# Designing a minibinder for an Algiphilus response regulator

How does a protein grip a surface that is partly greasy and partly charged? This site on a response regulator from Algiphilus sp. mixes small alanines, a phenylalanine and a methionine with positively charged arginine and lysine. Covering nonpolar groups is generally favorable, but stripping water from a charge is costly unless a partner replaces it.

Target sequence: MNAAPPARRSALIVTSEPALLQCLRFIVHGMGLGVSCADNVIAAQAQVAATHPVLVLIDLDALGARGFALCRNLSGMAAASRKPMHQVVLSLRSTAASEAKALAMGAQAVLQKPFDPMALRQQLMRILAET

Starting minibinder, 86 residues: MRELARRLAKAVLTKFREEKSFKKKIGYIFSAMNIMFNMGADEEADRIDDLVDEAIIAYLRGDYEKAEEALNKIEEILEKFIKSLS

All structures and binding effects here come from a computer model rather than from measurement.

The binder sets helices 2 and 3 against two helical stretches of the target, A65 to R72 and A96 to M105. Each mutant is made from the running best binder and compared with it.

## I26L

What does moving a side-chain branch in helix 2 with I26L do? Computed binding goes up. I26 only grazes target M105, whereas L26 grazes A104 too, perhaps fitting this nonpolar patch better. The mutant becomes the running best.

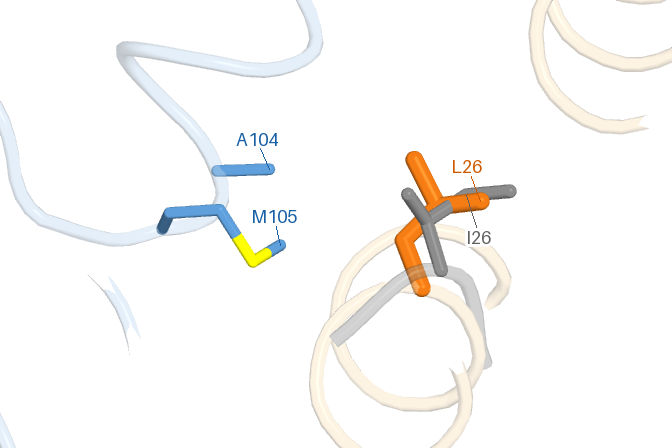
I26L is shown beside target A104 and M105, with the old side chain gray, the new one orange and target residues blue. Dashes in these pictures mark polar contacts in a single prediction; the description keeps to bonds found in a majority of the models.

## F37N

How does F37N in helix 2 fare? It brings a large predicted loss. F37 lies against target A65, R66 and A69, and the mutant cannot be placed reliably on the target. A small polar amide probably cannot replace the ring's broad surface.

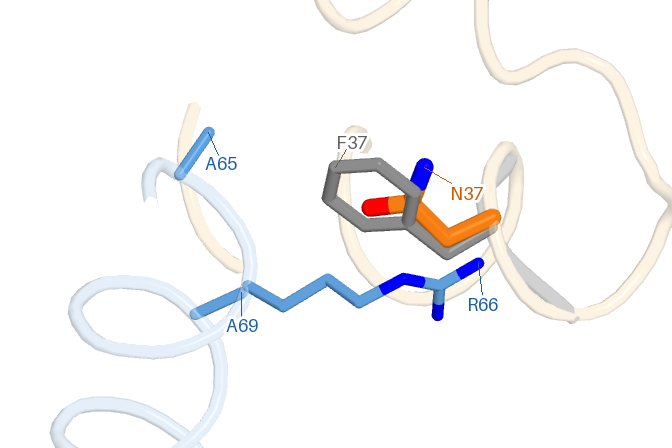
F37N is shown with target A65, R66 and A69.

## D46E

Does lengthening an acid in helix 3 with D46E matter? Computed binding hardly moves. Either side chain merely brushes target A65, so the extra reach seems to add nothing. D46 stays.

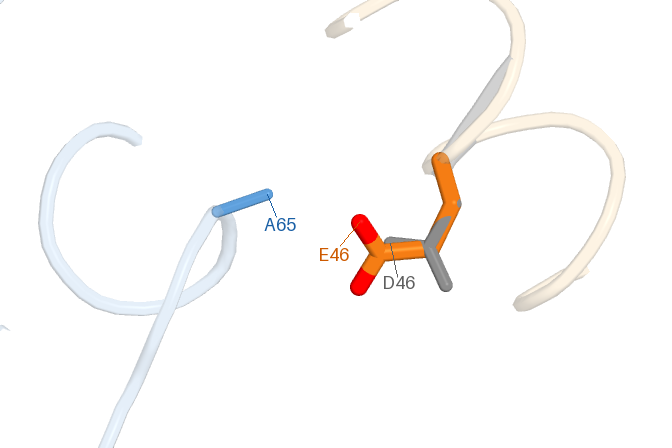
D46E appears beside target A65.

## G27A+D53K

What happens when G27A+D53K alters both helices? The mutant is predicted to bind far worse, with no dependable complex. In the running best, the G27 backbone hydrogen-bonds to target R72, while D53 rests on target A97 and forms a salt bridge with K101. Lysine could repel K101 and alanine could crowd R72, but the effects cannot be separated.

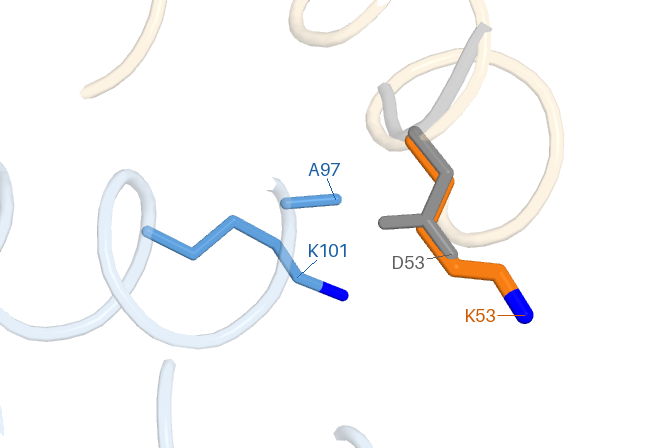
D53K is shown with target A97 and K101.

## F30W+F37K

How does helix 2 take F30W+F37K? The calculation strongly disfavors it and finds no clear binding arrangement. F30 normally nestles among target F68, A69, R72, K101 and M105, where tryptophan may be too large. F37K replaces a ring with a positive charge near target R66. Either mutation could be responsible.

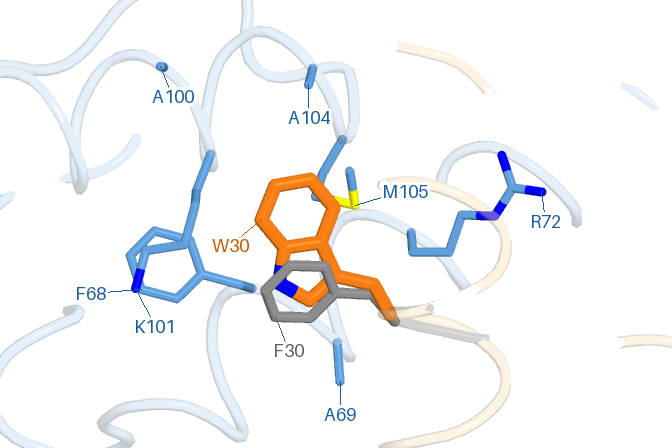
F30W appears among target residues including F68, A69, R72, K101 and M105.

## F30L

What about F30L, which is nonpolar but has no ring? Computed binding falls sharply, and the binder's placement becomes uncertain. Phenylalanine spans both target stretches, from F68 to M105, and leucine is probably too small or the wrong shape to do so.

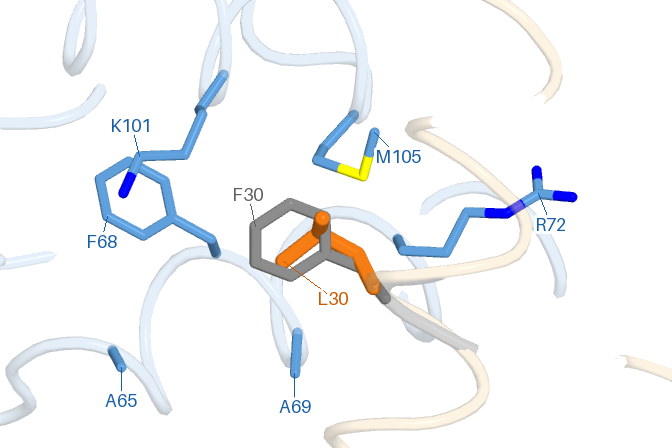
F30L is shown with target A65, F68, A69, R72, K101 and M105.

## D53L

What follows from removing a helix 3 charge with D53L? It is predicted to be very damaging, and no convincing complex emerges. Leucine might still cover target A97, but it cannot form a salt bridge with K101, which suggests that the acid matters.

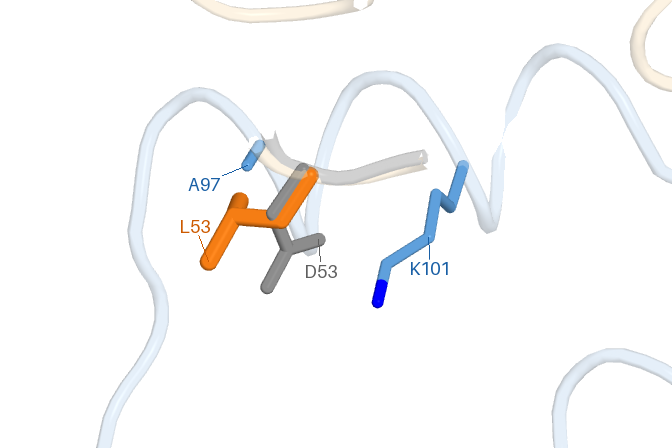
D53L appears beside target A97 and K101.

## F37W

Does the larger ring of F37W make a difference? It is predicted to be tolerated, without a gain. W37 still covers target A65 and R66 but loses A69. Binder N34 also loses its hydrogen bond and packing with A69, and F30 parts from target R72. The broader ring may offset these losses. F37 is kept.

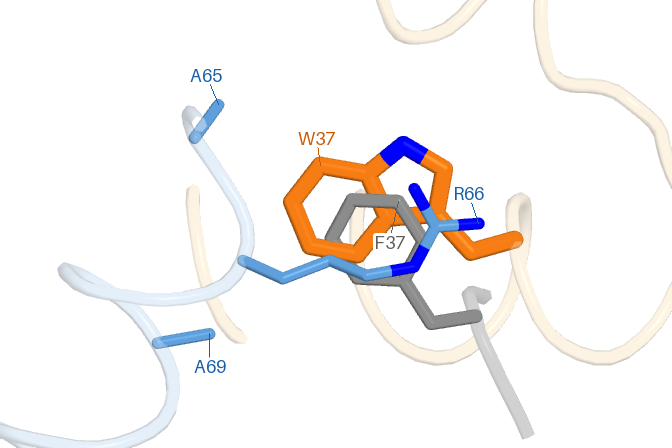
F37W is shown with target A65, R66 and A69.

## F30Y+N34G

What if F30Y+N34G adds a hydroxyl and removes a side chain one turn along helix 2? The pair is predicted to bind better. Y30 keeps the contacts with target F68, A69, K101 and M105, though not R72. G34 only skims target A69, giving up the hydrogen bond that N34 makes to its backbone. These contacts do not explain the gain, and neither mutation can be credited alone. Both join I26L in the running best.

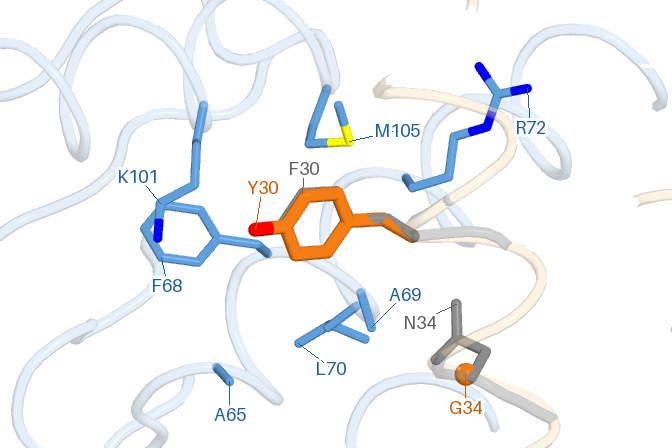
F30Y+N34G appears among target residues including F68, A69, R72, K101 and M105.

## D49F

How does trading an acid for a ring in helix 3, D49F, turn out? The predicted loss is large, leaving no reliable structure for the complex. D49 touches target A65 and pairs with the charge of K101. Phenylalanine removes that pairing and may also be too bulky.

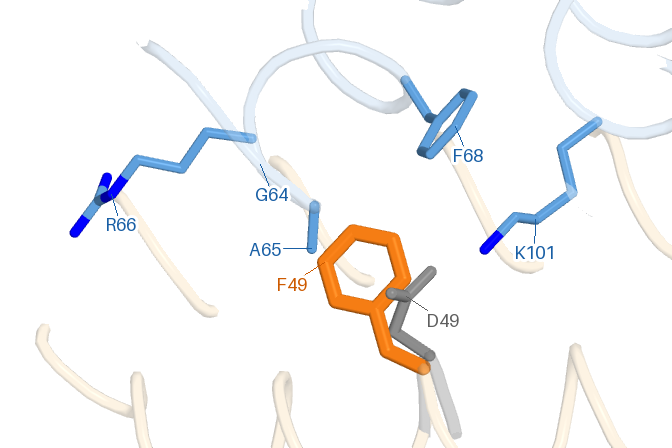
D49F is shown with target G64, A65, R66, F68 and K101.

## I56V

What comes of trimming one carbon from helix 3 with I56V? Computed binding stays level. I56 contacts target A97, A100 and K101, while V56 reaches only A97. In possible compensation, binder I57 now meets A97, and Y30 swaps its packing against K101 for a hydrogen bond. The running best retains I56.

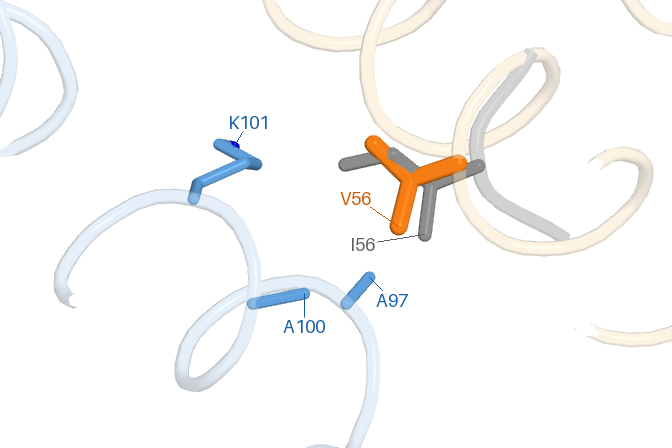
I56V appears beside target A97, A100 and K101.

## M33N+D53E

Where does M33N+D53E, which preserves charge, lead? Computed binding drops steeply, and the mutant has no well-defined position. M33 in helix 2 only brushes target A65, whereas D53 pairs with target K101. The longer glutamate may misalign that salt bridge, or asparagine may unsettle helix 2.

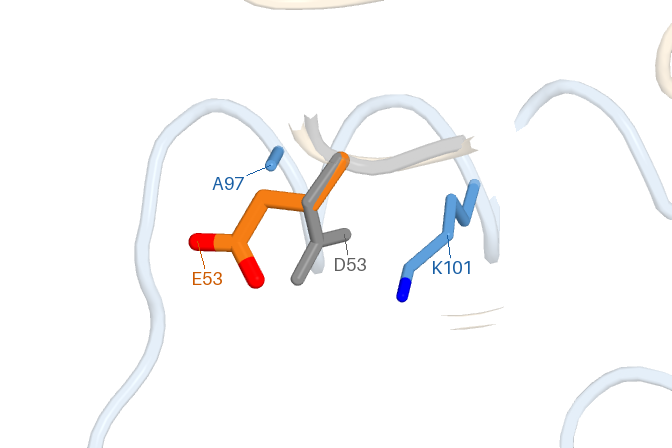
D53E is shown with target A97 and K101.

## Y30F+D49T

What is the effect of Y30F+D49T? It is strongly disfavored by the calculation, with no trustworthy complex. Threonine cannot reproduce the salt bridge from D49 to target K101. That is the likelier cause, since F30 fits against target F68 and M105 in earlier designs, although those lack G34.

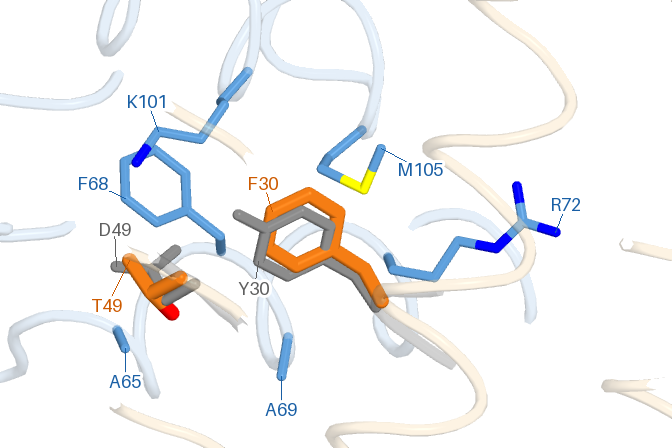
Y30F+D49T appears with target A65, F68, A69, R72, K101 and M105.

## K23Y

Does K23Y in helix 2 shift the balance? The mutant is predicted to bind about equally well. Lysine and tyrosine both lean on target A104, which may need only some nonpolar surface to cover it. K23 remains.

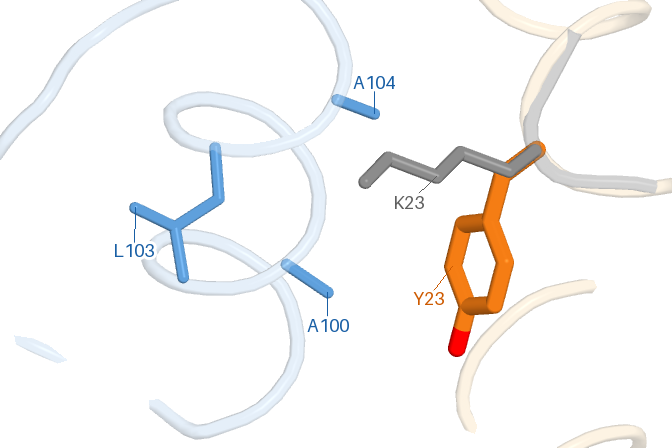
K23Y is shown with target A100, L103 and A104.

## Y30T+I56V

What do two smaller side chains, Y30T+I56V, produce? The result is a heavy predicted loss and an unresolved binding position. Because I56V alone is tolerated, suspicion falls on Y30T. Threonine probably cannot fill the ring's place among target F68, A69, K101 and M105.

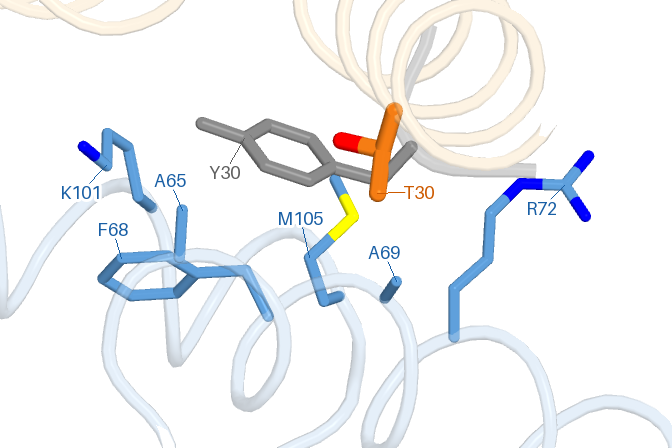
Y30T appears among target A65, F68, A69, R72, K101 and M105.

## Y28L+S31T

How does Y28L+S31T in helix 2 compare? Computed binding is essentially unchanged. T31 retains a hydroxyl and, like S31, hydrogen-bonds to target R72, while position 28 makes only glancing contact with R72 either way. Neither mutation is kept.

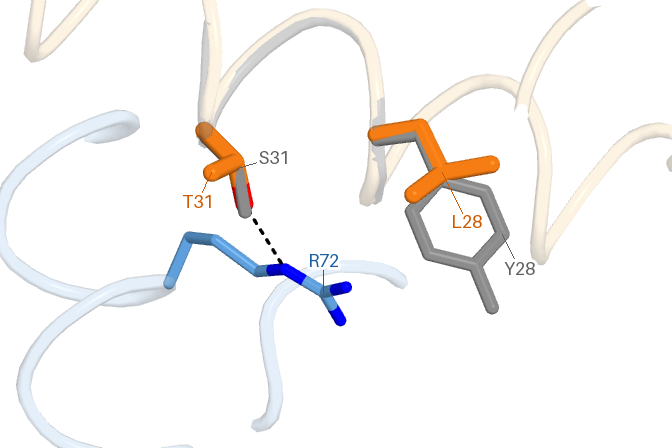
Y28L+S31T is shown beside target R72.

## S31D+M33V

And what of S31D+M33V in the same helix? It is predicted to be advantageous. Where S31 offers a hydrogen bond, D31 lies against target R72 and forms a salt bridge. Position 33 trades a faint contact with target A65 for one with A69. The new charge pair is a plausible explanation, though it is not tested alone. Both mutations enter the running best.

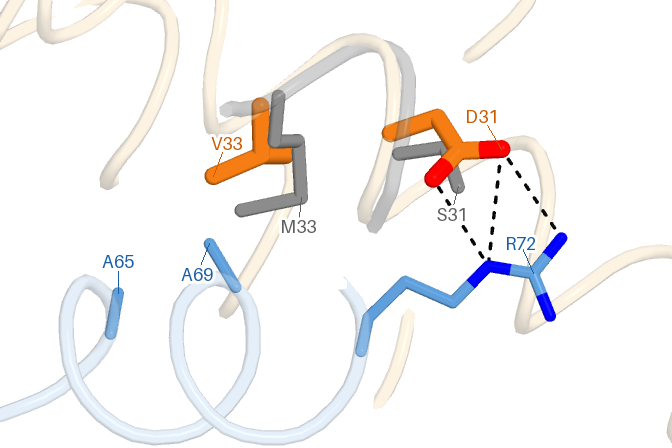
S31D+M33V appears with target A65, A69 and R72.

## K23R+L26K

What does K23R+L26K, with its added positive charge, do? The mutant is predicted to bind much worse and cannot be positioned with confidence. K23 rests on target A104, and L26 lightly touches A104 and M105. Lysine at 26 may put a charge in nonpolar surroundings, though K23R could contribute.

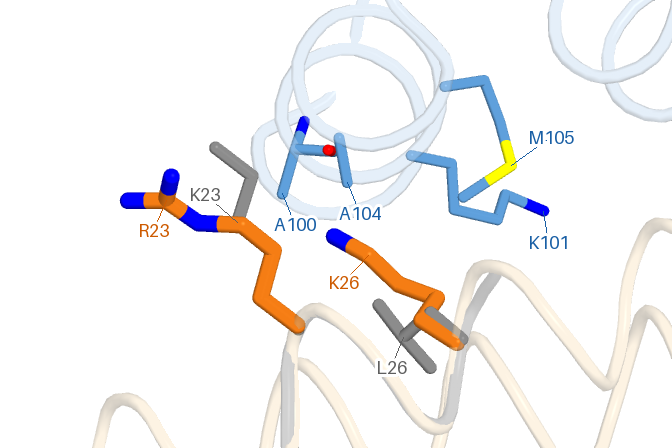
K23R+L26K is shown with target A100, K101, A104 and M105.

## D49L

How does leucine, closer to aspartate in shape, do in D49L? Computed binding goes far down, with no credible complex. Leucine could still touch target A65, so the missing salt bridge to K101 is the likely cause. That reading also fits the phenylalanine and threonine mutants at this position.

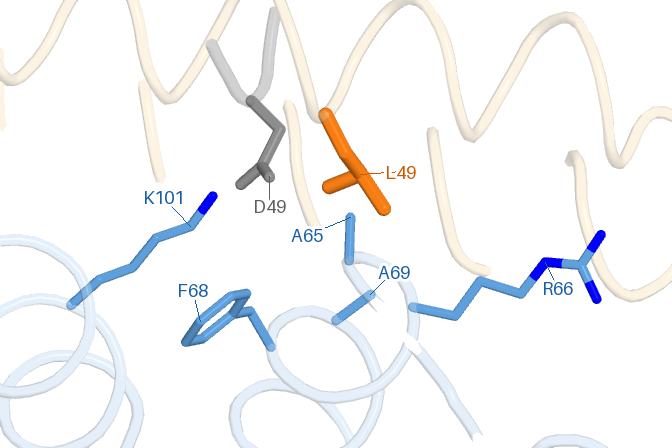
D49L appears with target A65, R66, F68, A69 and K101.

## What this target wants from a binder

The overall best design carries I26L+F30Y+S31D+M33V+N34G. It is predicted to bind far better than the start, and its interface is modelled with confidence.

Final sequence: MRELARRLAKAVLTKFREEKSFKKKLGYIYDAVGIMFNMGADEEADRIDDLVDEAIIAYLRGDYEKAEEALNKIEEILEKFIKSLS

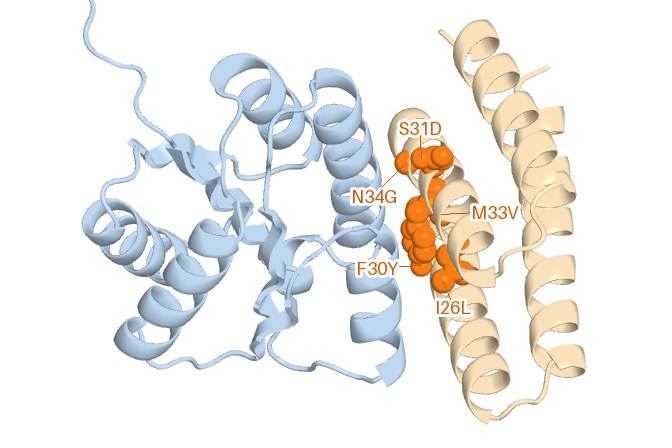
The final complex is shown with the target pale blue, the binder pale orange and side chains that differ from the start as orange spheres.

The predictions favor aromatic rings surrounded by acids. Binder position 30 suits tyrosine or phenylalanine, lodged among target F68, A69, K101 and M105, and position 37 suits phenylalanine or tryptophan over target A65 and R66. Binder aspartates meet each positive charge: D31 pairs with R72, D49 and D53 with K101, and D42, which is never mutated, with R66.

Around this core, the calculation prefers leucine to isoleucine at 26 and accepts the substitutions tried at 23, 28, 46 and 56. Binder V52 and I56 add nonpolar packing, and G27 a backbone hydrogen bond. The predictions argue most clearly against removing the rings at 30 and 37 or the aspartates at 49 and 53. On the weaker evidence of paired mutations, they also discourage lysine at 26, 37 or 53, and even glutamate at 53.